# A minibinder against the NUDIX enzyme MutT

A tryptophan in a target loop offered the largest aromatic surface at this site, which also took in a leucine-rich strand and several charged loops. The target was the 8-oxo-dGTP pyrophosphatase MutT from Pseudomonadota, possibly a single domain of it, and the binder was a 73-residue miniprotein. All structures and binding outcomes here are computational predictions, and none came from an assay.

Target sequence: MNKEVRVTYRDSDLDVRVQLAALCWNESKDGTRILLITSRDTGRWVLPKGWPMADRSHADAALTEAWEEAGVTGATDGFPVGNYSYDKVLCRDTDLALRCDVEVYPVRVASLARKYPEYRQRRRKWFSPEKAARKVDEPDLQQLILAFAAGNAKQTGAEESGSVQGVARV

Starting design: MRRRYGELSAAAEITSIRLDPSGRYLIIDARVTIETDVGRETAPARMRVPRGTDDFDAVRREIAEAVIRELAR

At the start, the binder's third strand paired with the target backbone at Thr94, Ala97 and Arg99. The binder's helix lay across target Leu90, Leu96 and Leu98 and reached the tryptophan, Trp51. Each round mutated the current lead, meaning the best design up to that point.

## The leucine patch and its surroundings

In round 1, the Val32Ile/Ala66Gln variant was predicted to bind less tightly than the starting design. Binder Val32 had rested on target Leu98, and Ala66 on target Leu90. Both replacements were larger and may have crowded the patch, but the variant had no reliable pose, and their effects could not be separated.

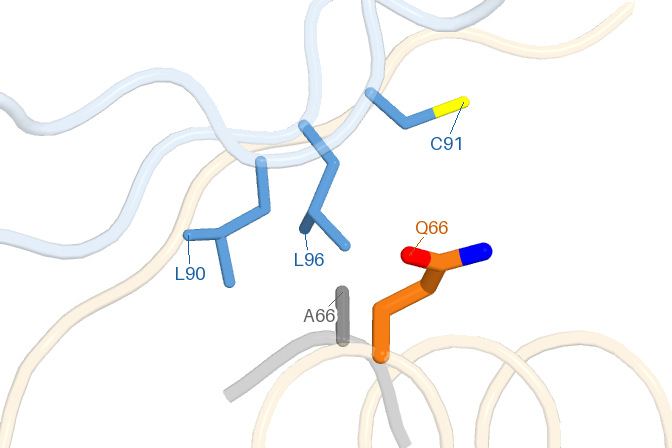
Ala66Gln near target Leu90, Cys91 and Leu96, with the old side chain gray, the new one orange and target residues blue. The close-ups each come from a single predicted structure, whose polar contacts are dashed; the text follows the consensus of the predictions, so the two can differ.

Carrying Ala45Gly, the binder of round 2 was impaired in predicted binding. The alanine methyl had sat against target Leu98, and no dependable placement emerged without it. Glycine probably cost both that packing and some stiffness in the pairing strand.

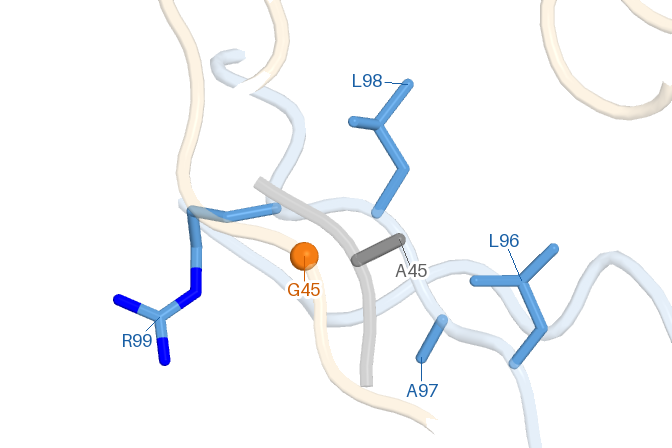
Ala45Gly beside target Leu96, Ala97, Leu98 and Arg99.

As for Tyr5Gln/Glu65Phe in round 3, the binder ended up worse in predicted binding. Tyr5 had hydrogen-bonded to the backbone of target Pro52, and Glu65 had leaned on target Val5. The shorter glutamine may have missed that backbone, though the uncertain pose left either mutation a possible cause.

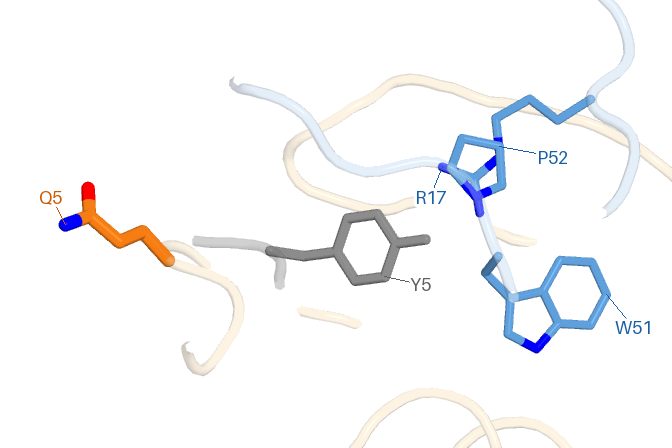
Tyr5Gln, with the variant laid onto the earlier pose, near target Arg17, Trp51 and Pro52.

Round 4's Val38Arg change was about neutral for predicted binding. Valine had packed against target Ala54, whereas arginine only grazed Pro52, Met53 and Ala54. The pose shifted, and binder Met1 met target Glu68. The flexible arginine could presumably bend away from the loop, and it was not kept.

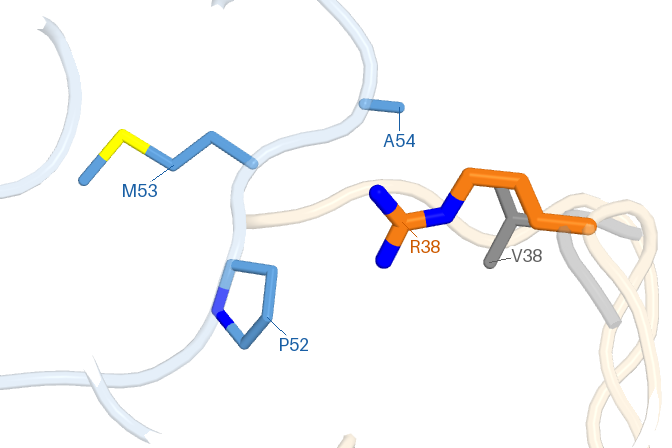
Val38Arg, with the old binder laid onto the new pose, near target Pro52, Met53 and Ala54.

The expectation for Ile63Leu in round 5 was weaker binding. Ile63 had packed against target Leu96, and the leucine variant could not be placed with confidence. Because the two side chains are equal in size and both hydrophobic, the position of the branch may have mattered.

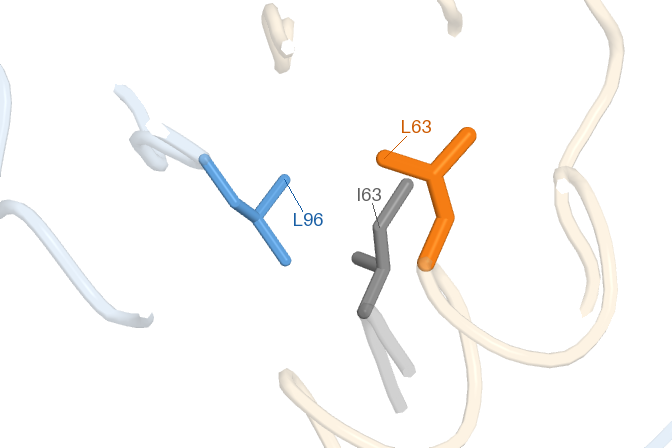
Ile63Leu next to target Leu96.

In round 6, Thr36Ile/Val67Ser was predicted to weaken binding. Binder Thr36 had no stable partner, while Val67 had covered target Leu98. A small hydroxyl suits a leucine surface poorly, but with two mutations and no trustworthy pose, that explanation stayed tentative. The starting design remained the current lead.

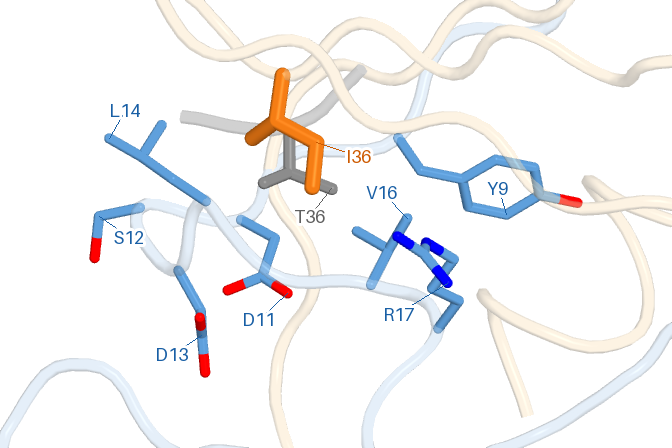
Thr36Ile near target Tyr9, Asp11, Ser12, Asp13, Leu14, Val16 and Arg17.

## The rim near target Thr94 and the Arg17 loop

Taken alone, Glu62Arg in round 7 gave a variant predicted to bind more tightly, and it became the current lead. Old and new side chains alike only brushed target Cys91, Thr94 and Leu96, so local contacts did not explain the gain. The pose moved, bringing binder Ile34 onto target Arg17, Thr42 into a hydrogen bond with the target Asp15 backbone, and Glu70 onto target Trp51.

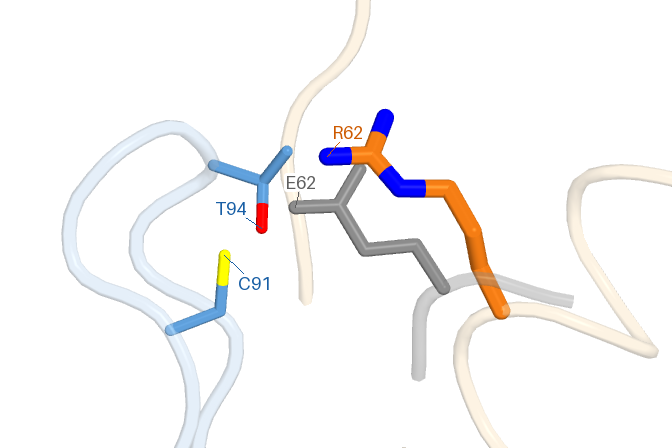
Glu62Arg near target Cys91 and Thr94.

With Ser16Ala/Glu41Gln added in round 8, predicted binding improved greatly, and both mutations were carried forward. Binder position 16 had no lasting target contact in either form. Glu41 had packed on target Arg17, while Gln41 lay against Asp15, Val16 and Arg17 and hydrogen-bonded to both Arg17 and the Val16 backbone. The pose shifted, costing the hydrogen bonds from binder Tyr5 to target Arg17 and from Thr42 to target Asp15.

An amide can donate as well as accept hydrogen bonds, and it brings no negative charge toward target Asp15. That made glutamine the likelier contributor, although it was never tested apart from Ser16Ala.

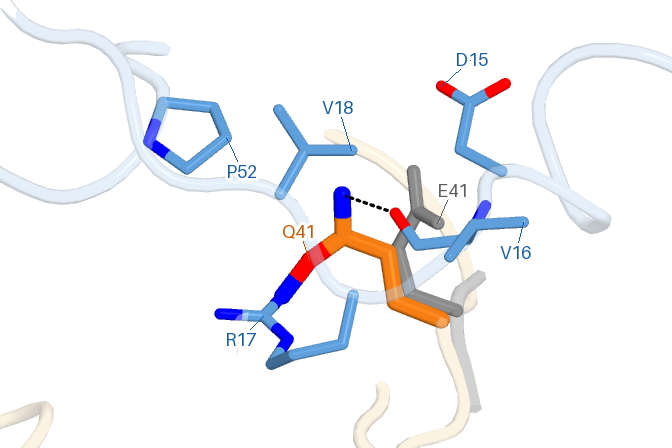
Glu41Gln among target Asp15, Val16, Arg17, Val18 and Pro52.

## Target Trp51 and the loop that follows it

As for Leu71Ile in round 9, predicted binding ended up about as before, and leucine stayed. Both side chains packed against target Trp51, suggesting that the ring accepted either branched hydrocarbon. In the shifted pose, binder Tyr5 gained packing on target Pro52, while Gln41 and Ala43 lost theirs on target Arg17.

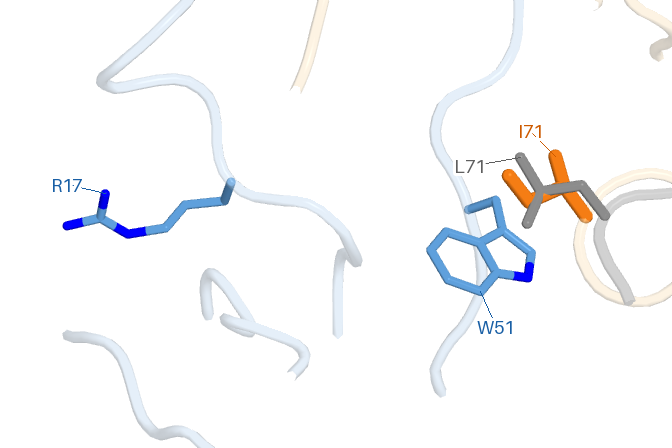
Leu71Ile beside target Arg17 and Trp51.

The Val38Ala change in round 10 helped predicted binding and joined the current lead. Valine had by then been touching target Met53 and Ala54. Alanine kept both and added Pro52, while neighbouring binder Asp37 settled onto Ala54. The smaller side chain apparently let the two loops close together, which arginine had not achieved.

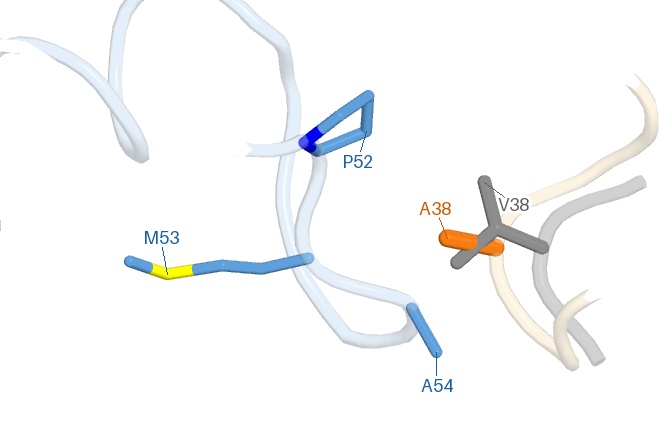
Val38Ala against target Pro52, Met53 and Ala54.

For Ala38Phe in round 11, the expectation was much weaker binding. Phenylalanine retained only target Ala54, giving up Pro52 and Met53. The pose shifted and binder Asp37 lost its contact, although Val67 picked up target Leu98. A rigid ring probably held the loops apart where a pliable arginine could move aside, so alanine stayed.

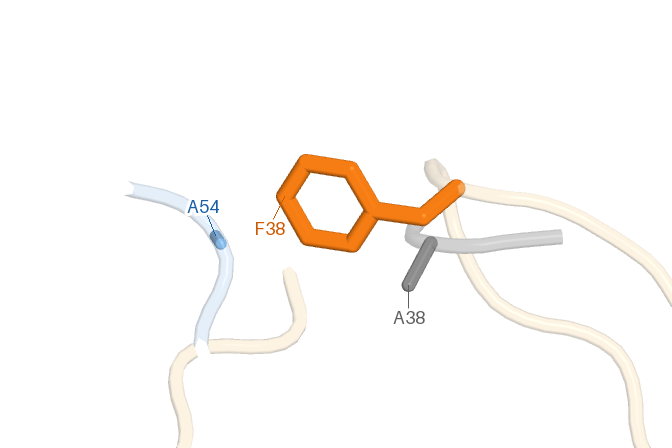
Ala38Phe, with the old binder laid onto the new pose, near target Ala54.

## The binder's periphery

In round 12, Ala12Pro/Asp54Thr was predicted to leave binding essentially unchanged and was not adopted. Neither binder position engaged the target consistently, before or after. Elsewhere, Val32 came off target Leu98 and Val67 off target Leu90, without an evident penalty.

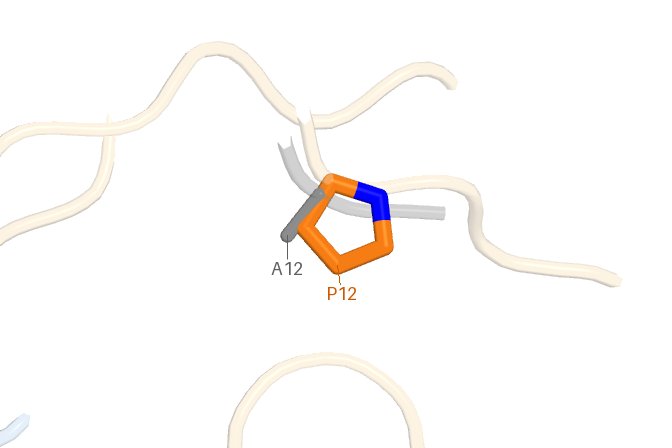
Ala12Pro, with no target residue close enough to be drawn.

The Glu7Arg variant of round 13 was modelled as binding about as tightly as the current lead, which stood. In this pose neither side chain had a regular target partner, which probably explained why reversing the charge mattered so little. Binder Val67 gained packing on target Leu98.

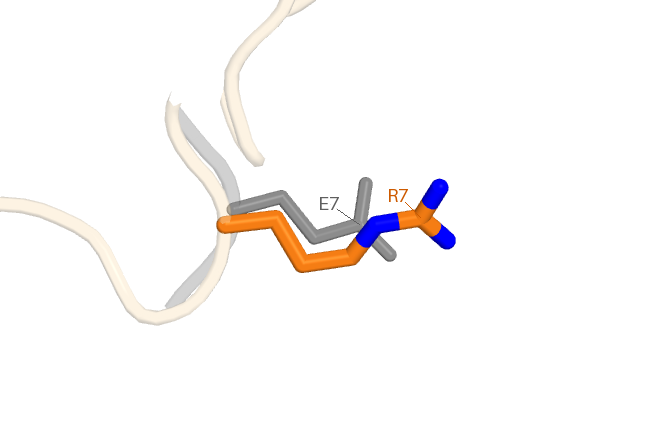
Glu7Arg, with no target residue near enough to be shown.

## Between target Arg17 and Trp51

Carrying Ile34Tyr, the binder of round 14 was poorer in predicted binding and was set aside. Isoleucine had only skimmed target Arg17, whereas tyrosine reached Trp51. As the pose shifted, binder Asp37 left target Ala54, Val67 traded target Leu90 for Leu98, and Tyr5 gained target Pro52. The new aromatic contact seemingly did not repay the rearrangement.

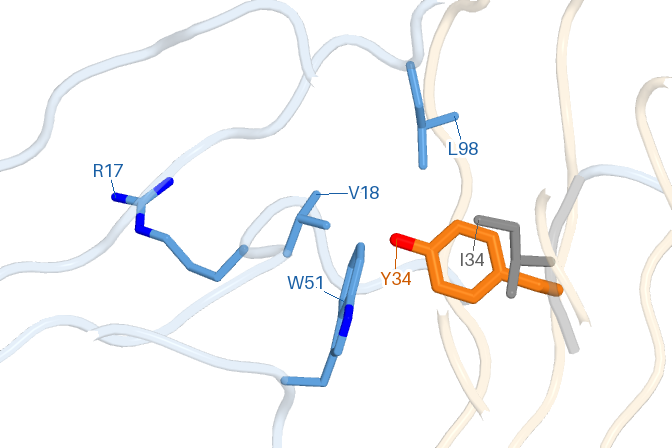
Ile34Tyr among target Arg17, Val18, Trp51 and Leu98.

As for Leu71Asn in round 15, predicted binding ended up far worse. Like leucine, asparagine touched target Trp51, and it added a hydrogen bond to target Arg17. However, the pose moved and binder Arg73 lost its salt bridge with target Asp41. Since isoleucine had been tolerated, the likely problem was a polar amide replacing hydrophobic cover on the ring.

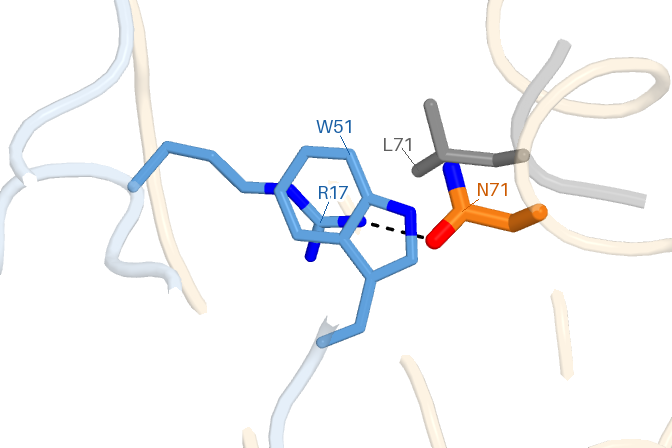
Leu71Asn beside target Arg17 and Trp51.

## The resulting interface

The best design came from round 10 and carried Ser16Ala/Val38Ala/Glu41Gln/Glu62Arg. It was predicted to bind far better than the start, with a confidently modelled interface.

Final design: MRRRYGELSAAAEITAIRLDPSGRYLIIDARVTIETDAGRQTAPARMRVPRGTDDFDAVRRRIAEAVIRELAR

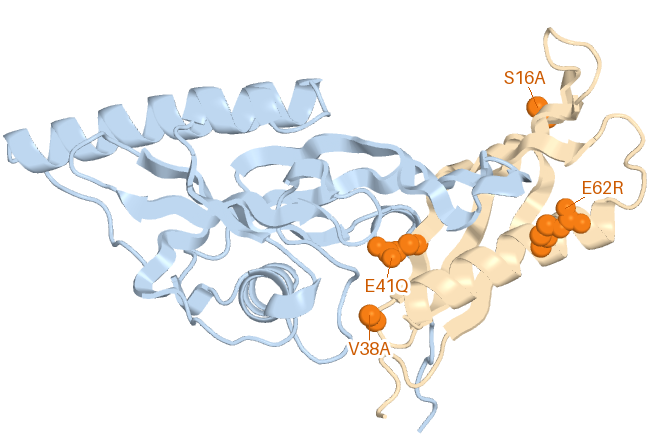
The whole final complex, with the target pale blue, the binder pale orange and side chains that differ from the start as orange spheres.

The predictions favored a binder strand paired with the target backbone at Thr94, Ala97 and Arg99, with compact hydrophobic side chains over the leucines. Binder Val32, Ala43 and Ala45 covered Leu98, Met47 and Ile63 covered Leu96, and Ala66 and Val67 covered Leu90. Salt bridges bordered this core, from binder Arg48, Glu70 and Arg73 to target Asp95, Lys88 and Asp41 respectively.

At the loops, they favored alanine at binder position 38 against target Pro52 to Ala54, and leucine or isoleucine at 71 against target Trp51. Glutamine at 41, introduced together with Ala16, ended up hydrogen-bonded to target Arg17 and the Val18 backbone. Arginine was preferred to glutamate at 62, for reasons the contacts left unclear.

The choices to avoid, by these predictions, were aromatic rings at binder positions 34 and 38, asparagine at 71, glycine at 45 and leucine at 63. New contacts alone were a poor guide, since both Tyr34 and Asn71 made one and still lowered predicted binding.